The target is an ANK_REP_REGION domain-containing protein from Caenorhabditis.

Target sequence: MPAAAEEKATAMLLQCIENGRVDILCSILSQMKNKADFHEQVDVICCSEGTLLHIAVTLDSTDTVSALLANGVNACVQNNEGKTAFQCCKSDAVRNAFVQEVLRAITMSK

Starting binder sequence: SLKKIIQKLMFELEILEARTKKKAKKGKISEKDKKYLLKIIEKLRSVLRSIKNEEEYEEKREKIMKDMKKIAKPIKD

The two are predicted to dock like this:
């Protein structure tokens, strides 16, 4: 895989998050979910805040956080300060997005 | 990998604990139910810390997930 393609996917996802384009974000994530390098692209530390999920939390964007979680991003990754994205939440609305996804995953699991 | 599975479950237990305490504070579950659920959470943390390999995890996986659901159901709404 060319290195430019990997950088491009993460950069595209970040731009969607920063611009609030949750519709485009979900479309890209659904195309990527079945690929072997999905987690390498979506769970990487890509800025000072951390992963894409950390950025969504910093922006306090409930819809973006819900979309990332629903598409299987790893909520357990710690940023350079040793914090998960959940530990960085500013509002109860964003915290609840994590709670709802965890509850959904547990109750639907076998 | 085993390490990632344990990390995910420990993270989920943190979320369940926070939710349980919040539900009890709002009066949506009783103090008796809160204590019961927190006891299961602590038991699960102990079990997860004790697991050293995939074979032990597979032996305990069904019970772990059953207990996770037992915590989640009364607090999900």
């Amino acid at each position: 895989m060319p290195a430019a393609a990997e950088e491009k996917a993460t950069a595209m996802l970040l731009q969607c998050i920063e611009n609030g384009r949750v519709d485009i974000l979900c479309s890209i994530l659904s195309q990527m979910k079945n690929k072997a390098d999905f987690h390498e692209q979506v769970d990487v530390i890509c800025c000072s805040e951390g992963t894409l999920l950390h950025i969504a939390v910093t922006l306090d964007s409930t819809d973006t956080v819900s979309a990332l979680l629903a598409n299987g991003v790893n909520a357990c990754v710690q940023n350079n300060e040793g914090k998960t994205a959940f530990q960085c939440c500013k509002s109860d609305a964003v915290r609840n997005a994590f709670v709802q996804e965890v509850l959904r995953a547990i109750t639907m699991s076998k | 990998s085993l390490k990632k599975i344990i990390q995910k479950l420990m993270f989920e237990l943190e979320i369940l604990e926070a939710r349980t305490k919040k539900k009890a504070k709002k009066g949506k579950i009783s103090e008796k139910d809160k204590k019961y659920l927190l006891k299961i959470i602590e038991k699960l943390r102990s079990v997860l810390r004790s697991i050293k390999n995939e074979e032990e995890y597979e032996e305990k996986r069904e019970k772990i997930m059953k207990d996770m659901k037992k915590i989640a159901k009364p607090i999900k709404d």

All structures and effects on binding described here are computed predictions, not measurements.

## Round 1

The binder's first helix receives two replacements, Phe11 to Ile and Ile15 to Trp. In this variant, predicted recognition of the target is far poorer than in the starting design. Phe11 originally lies against the target's Ala75, Cys76 and Phe86, and Ile15 against its Phe86, Val99 and Val102. The variant cannot be placed reliably. Losing a ring at 11 or adding bulk at 15 could each spoil this largely hydrophobic fit. The starting design remains the running best.

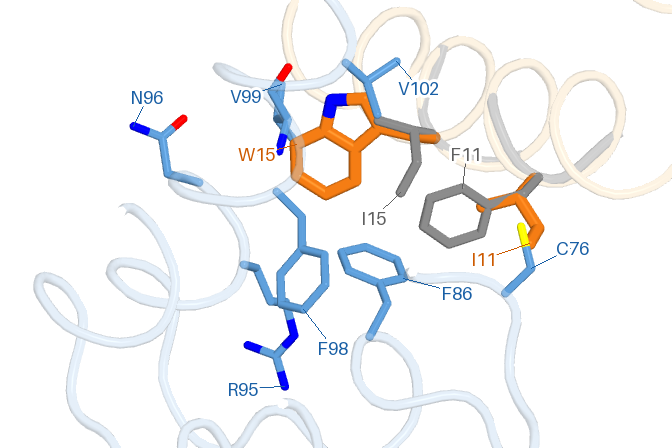
Phe11 to Ile and Ile15 to Trp, laid onto the earlier pose, with old side chains gray, new ones orange and target residues, including Cys76, Phe86 and Val102, blue. Here and below, any dashes link polar atoms that lie close in one sampled model; some don't hold up in repeat predictions, and the text doesn't count them.

## Round 2

Glu12 to Gln, in the first helix, and Ala72 to Val, in the third, are predicted to make the binder more potent than the running best. Gln12 keeps the glutamate's contacts with the target's Val102 and Ile106, without a charge beside these nonpolar residues. Val72 retains target Ile106 and also reaches Leu103. Either change could account for the gain, and both are carried forward.

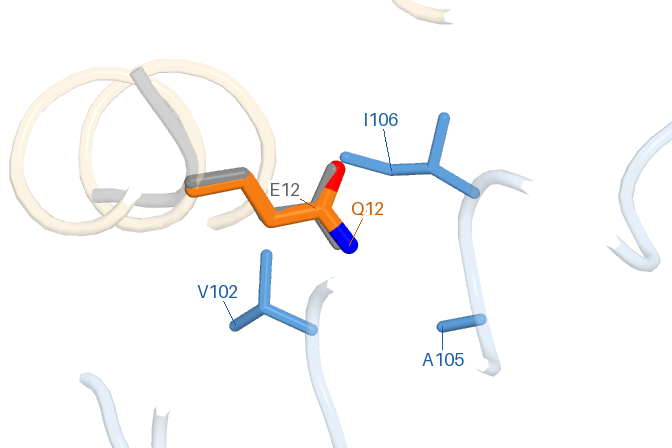
Glu12 to Gln, with target Val102, Ala105 and Ile106.

## Round 3

Given Lys8 to Pro, Gln12 to Leu and Leu16 to Lys, the model expects greatly diminished binding. In the running best, Lys8 grazes target Cys76, while Gln12 and Leu16 both rest on target Val102 and Ile106. No dependable complex emerges. Proline may distort the first helix, and Lys16 would bring a charge to a hydrophobic patch, but the causes are not separable. The variant is dropped.

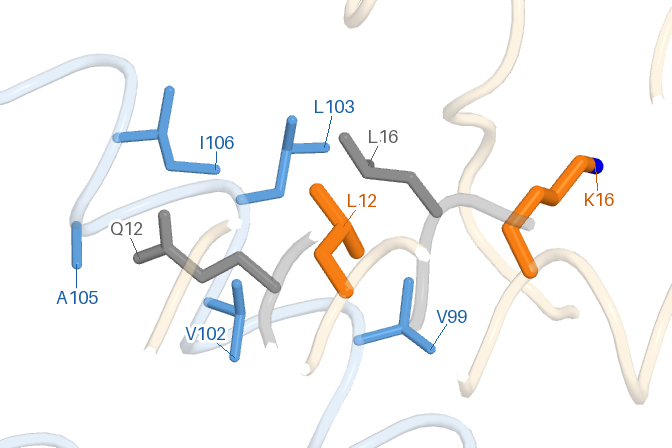
Gln12 to Leu and Leu16 to Lys, with target Val102, Leu103 and Ile106.

## Round 4

With Lys8 to Thr, predicted binding stays about level with the running best. Both side chains only brush target Cys76, which suggests that the lysine's length and charge matter little at this edge of the site. Lys8 is retained.

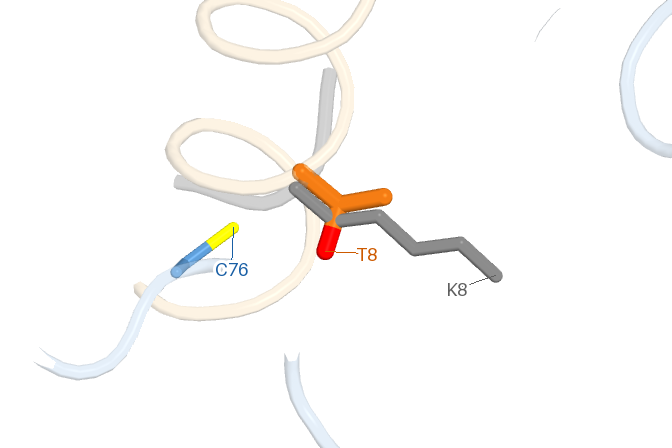
Lys8 to Thr, with target Cys76.

## Round 5

Glu14 to Thr, Arg61 to Tyr and Lys76 to Leu together give a large predicted regression from the running best. Beforehand, Glu14 lightly touches target Phe86 and Gln87, Arg61 in the third helix hydrogen-bonds to the backbone of target Lys110, and the loop residue Lys76 skims target Leu103 and Thr107. The variant's placement is uncertain, so the loss cannot be traced to any one position. None is kept.

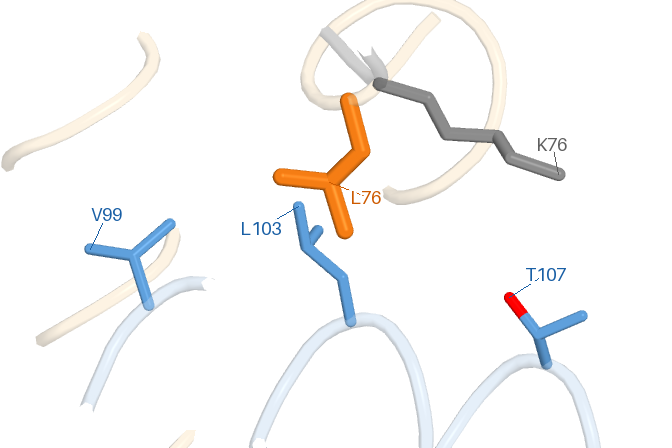
Lys76 to Leu, laid onto the earlier pose, with target Val99, Leu103 and Thr107.

## Round 6

In the variant with Phe11 to Ile and Glu14 to Ile, predicted recognition is far poorer than in the running best. Phe11 there spans the target's Ala75, Cys76, Phe86 and Phe98, whereas Glu14 has only marginal contact with Phe86 and Gln87. The model finds no convincing arrangement for the variant, which is discarded. Isoleucine may cover less surface than the ring, although removing the glutamate could also be responsible.

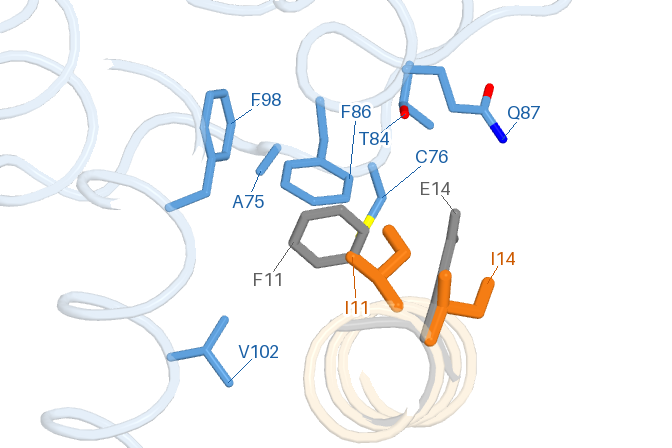
Phe11 to Ile and Glu14 to Ile, laid onto the earlier pose, with target Cys76, Phe86, Gln87 and Phe98.

## Round 7

Gln7 to Asn, Phe11 to Leu and Leu16 to Lys are predicted to render the binder much less potent than the running best. They alter Gln7, which lies against target Cys76, along with the ring beside target Phe86 and Phe98 and the leucine over target Val102 and Ile106. No reliable binding mode results, and the set is rejected. Both a nonaromatic residue at 11 and lysine at 16 recur in large losses, but neither is isolated.

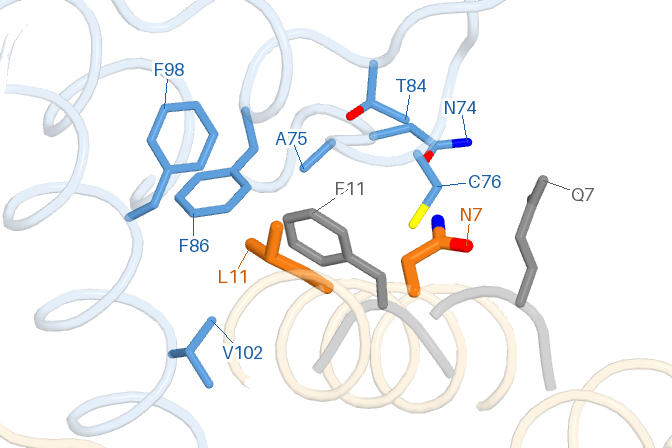
Phe11 to Leu and Gln7 to Asn, with target Ala75, Cys76, Phe86 and Phe98.

## Round 8

Given Ile15 to Tyr alone, the model expects sharply diminished binding. Tyrosine still meets target Phe86 and Val102 but loses Val99, and the binder's neighboring Phe11 parts from target Ala75 and Phe86. The ring appears too large for this space, disturbing the packing one helical turn away. Ile15 stays.

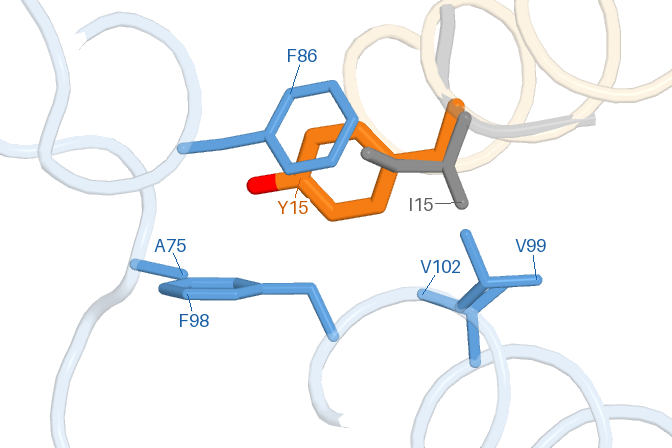
Ile15 to Tyr, with target Ala75, Phe86, Val99 and Val102.

## Round 9

With Ile15 to Val, predicted binding improves relative to the running best. Valine is one carbon smaller yet keeps the contacts with target Phe86, Val99 and Val102, and the binder's Arg19 gains a hydrogen bond to target Asn96. The smaller side chain may let the helix settle more comfortably against the target. Val15 is carried forward.

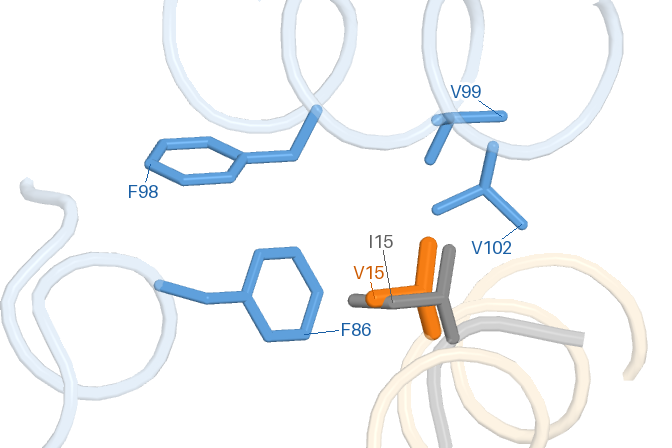
Ile15 to Val, with target Phe86, Phe98, Val99 and Val102.

## Round 10

Gln7 to Thr, Phe11 to Tyr and Ala18 to Tyr, all in the first helix, give a predicted improvement on the running best. Thr7 touches target Cys76 more lightly than glutamine does. Tyr11 keeps target Ala75, Cys76 and Phe98, while exchanging Phe86 for Val102. Where Ala18 meets only target Phe86, Tyr18 also covers Arg95 and Val99 and hydrogen-bonds to Asp92.

The binder's Lys8 and Lys22 also come to rest against target Cys76 and Asp92, respectively. Broader coverage plausibly explains the gain, though no single replacement can be credited. All three are adopted.

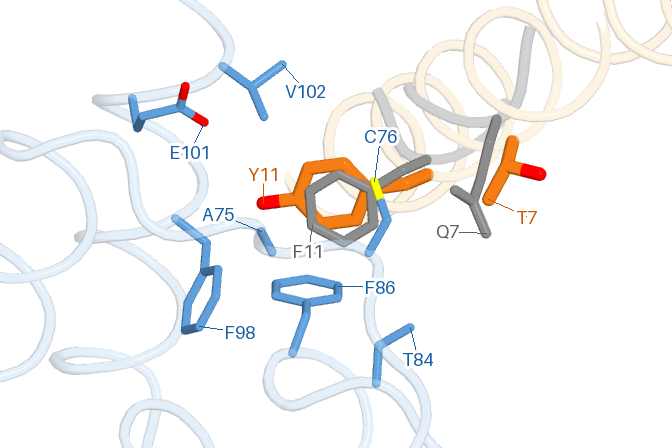
Phe11 to Tyr and Gln7 to Thr, with target Ala75, Cys76, Phe86, Phe98 and Val102.

## Round 11

In the Leu16 to Ile variant, predicted recognition roughly equals that of the running best. Both isomers lie against target Val102 and Ile106, so either aliphatic shape seems adequate. The binder's Lys69 slips off target Ile106, and its Lys76 off Leu103, at no evident cost. Leu16 is retained.

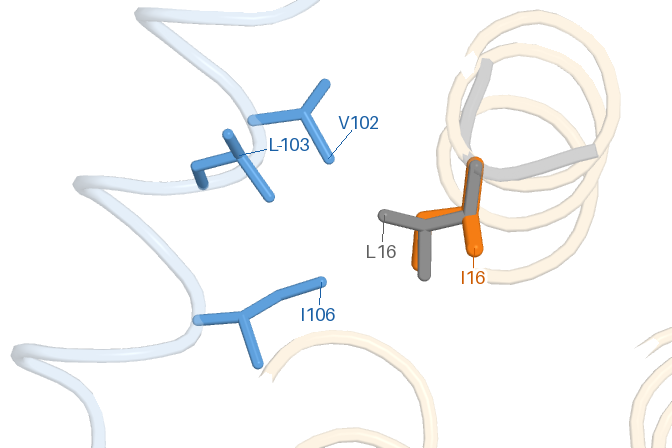
Leu16 to Ile, with target Val102, Leu103 and Ile106.

## Round 12

Glu14 to Trp and Val15 to Arg are predicted to leave the binder far less potent than the running best. By this stage Glu14 sits against target Phe86 and Gln87 and hydrogen-bonds to the latter, while Val15 nestles among target Phe86, Val99 and Val102. The variant has no trustworthy placement and is dropped. Tryptophan removes the carboxylate, and arginine brings length and charge to a tight hydrophobic space; either could be damaging.

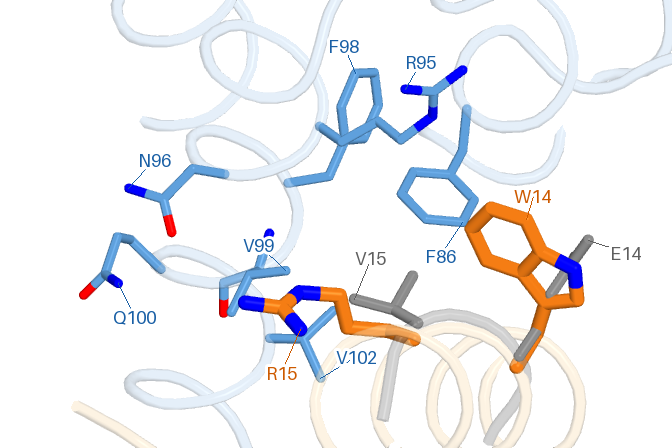
Glu14 to Trp and Val15 to Arg, laid onto the earlier pose, with target Phe86, Val99 and Val102.

## Round 13

Given Leu16 to Tyr and Tyr18 to Ala, the model expects greatly diminished binding. Tyr16 holds target Val102 but not Ile106, and the binder's Gln12 and Lys69 also lose Ile106. Ala18 keeps only target Phe86, giving up Arg95, Val99 and the hydrogen bond to Asp92, against which binder Lys22 no longer packs. Alanine at 18 is compatible with earlier running bests, so disruption around Ile106 may matter considerably, though the effects are entangled. Neither is kept.

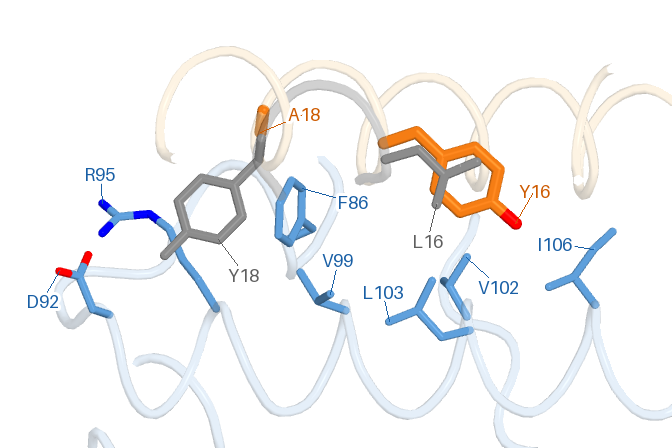
Tyr18 to Ala and Leu16 to Tyr, with target Phe86, Asp92, Arg95, Val102 and Ile106.

## Round 14

With Thr7 to Met and Glu14 to Phe, predicted binding deteriorates severely. Thr7 only grazes target Cys76, whereas Glu14 supplies the hydrogen bond to target Gln87. The model cannot position the variant with confidence, and it is rejected. Every replacement of Glu14 so far accompanies a large loss, which points toward the glutamate, although it is never changed alone.

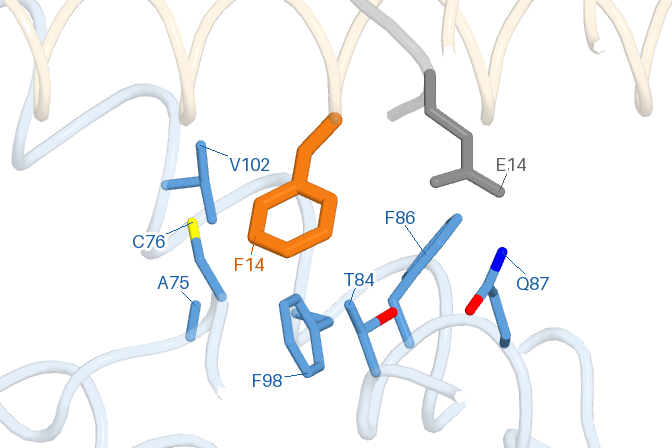
Glu14 to Phe, with target Thr84, Phe86, Gln87 and Phe98.

## Round 15

Arg19 to Asp yields essentially no predicted change from the running best. Both residues contact target Val99, and the binder's Val15 additionally reaches target Phe98 in the variant. Tolerance of a charge reversal suggests that this first-helix position makes no important electrostatic contribution. Arg19 stays.

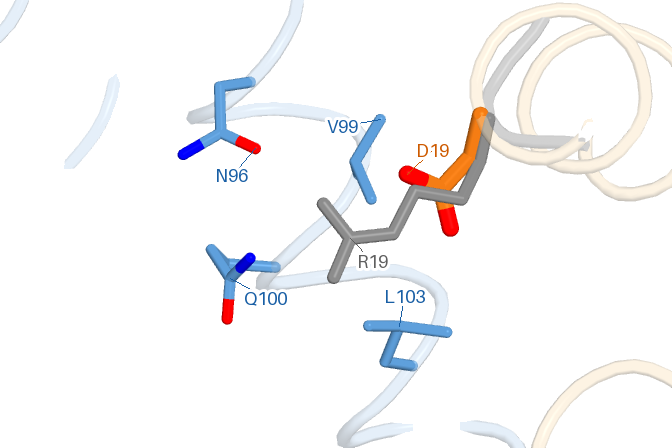
Arg19 to Asp, with target Asn96, Val99, Gln100 and Leu103.

## Round 16

In the Gln12 to Trp variant, predicted recognition is about equal to that of the running best. The indole keeps target Val102 and Ile106 and adds Ala105, but the binder's Leu16 loses target Val102 and its Lys76 loses Leu103. Position 12 seems to have room for bulk, with gains and losses perhaps cancelling. Gln12 is retained.

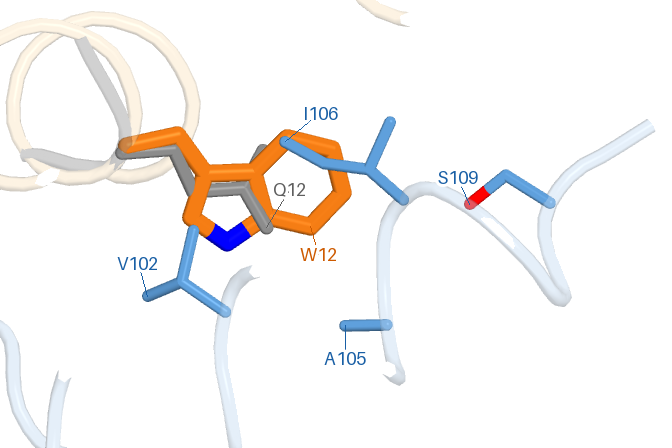
Gln12 to Trp, with target Val102, Ala105, Ile106 and Ser109.

## Round 17

Lys8 to Gln and Tyr18 to Lys are predicted to leave the binder about as potent as the running best. Gln8 preserves the contact with target Cys76, which binder Thr7 now meets more fully. Lys18 lies along target Phe86 and Arg95 but loses Val99 and the hydrogen bond to Asp92, and places its positive charge near Arg95. Binder Lys22 also stops packing against target Asp92. The contacts do not readily explain the level outcome, but Tyr18 appears replaceable in this pairing. The running best stands.

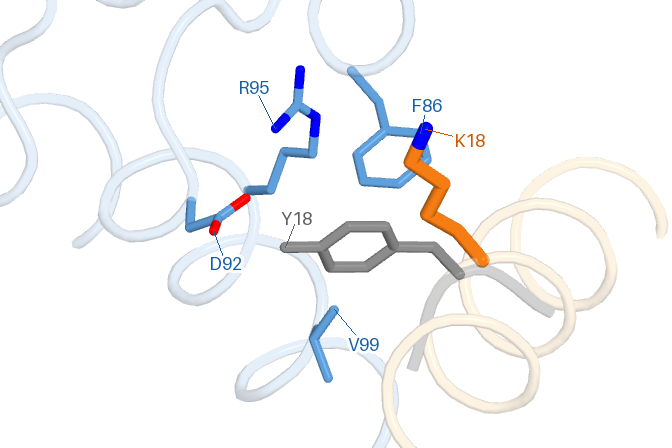
Tyr18 to Lys, with target Phe86, Asp92, Arg95 and Val99.

## Round 18

Given Val15 to Tyr, the model expects much weaker binding. The ring keeps target Phe86 and Val102 and trades Val99 for Phe98. The binder's Tyr11 leaves target Ala75, Phe98 and Val102, instead touching Thr84 and hydrogen-bonding to Gln78. As in round 8, bulk at 15 appears to dislodge the aromatic residue at 11, and the new contacts do not compensate. Val15 stays.

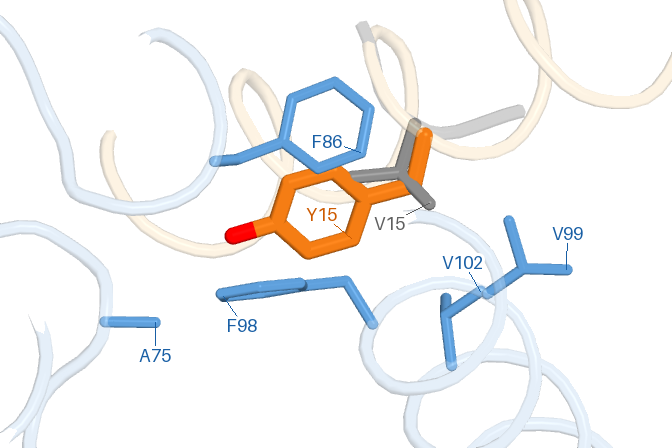
Val15 to Tyr, with target Ala75, Phe86, Phe98, Val99 and Val102.

## Round 19

With Lys22 to Arg and Met65 to Phe, predicted binding persists nearly unchanged. Arg22, in the first helix, preserves both the packing and the salt bridge with target Asp92, as suits another long cationic side chain. In the third helix, Met65 skims target Ile106 and Ser109, whereas Phe65 rests on Ser109 alone. Neither replacement is carried forward.

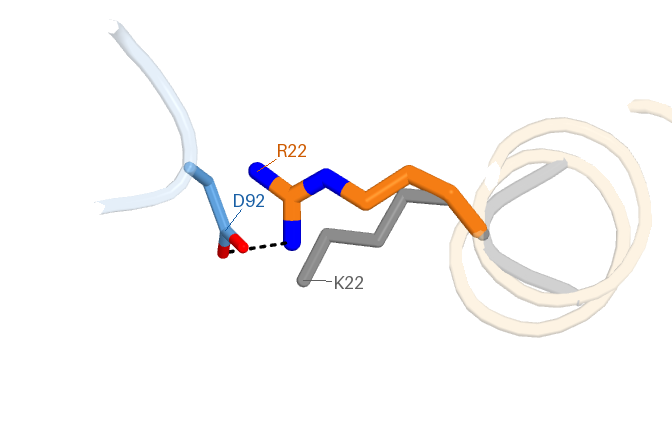
Lys22 to Arg, with target Asp92.

## The resulting design

The overall best is the design from round 10: SLKKIITKLMYQLEVLEYRTKKKAKKGKISEKDKKYLLKIIEKLRSVLRSIKNEEEYEEKREKIMKDMKKIVKPIKD

It carries Gln7 to Thr, Phe11 to Tyr, Glu12 to Gln, Ile15 to Val, Ala18 to Tyr and Ala72 to Val. It is predicted to bind far better than the starting design, with a confidently modelled interface.

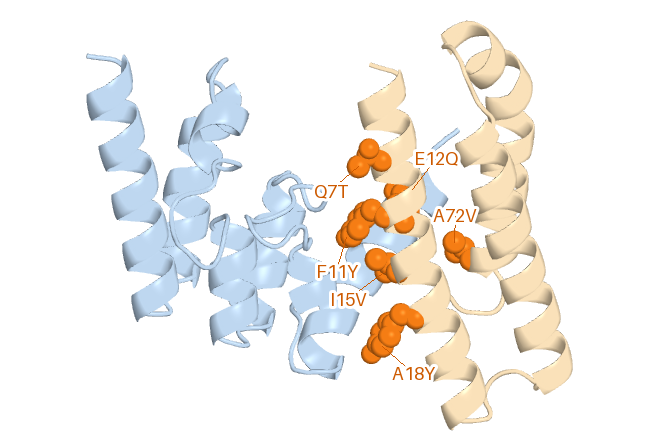
The whole final complex, with the target pale blue, the binder pale orange and side chains that differ from the start as orange spheres.

## What the predictions favor

The predictions favor a helix laid across the target's hydrophobic surface of Phe86, Phe98, Val99, Val102 and Ile106. The clearest preference is for a small, branched hydrophobic residue at binder position 15, with valine ahead of isoleucine. Beside it, position 11 is best served by an aromatic ring reaching target Ala75, Cys76 and Phe98, and position 16 by leucine or isoleucine over target Val102 and Ile106. Neutral Gln12 and the third helix's Val72 are favored as a pair, the valine joining binder Met68 and Lys69 around target Ile106.

At the polar rim, the favored design keeps Glu14 against target Gln87 and a cation at 22 against target Asp92. Tyr18 links target Phe86 with Asp92, although lysine is tolerated there alongside Gln8. Binder Arg61 and Lys69 hydrogen-bond to the backbone of target Lys110 and Ser109, contacts whose value is not tested separately. Positions 8, 12 and 19 accept quite different side chains.

The main thing to avoid is bulk at 15. Nonaromatic residues at 11, lysine or tyrosine at 16, proline at 8 and loss of Glu14 also look unfavorable, though each appears only in combination with other replacements.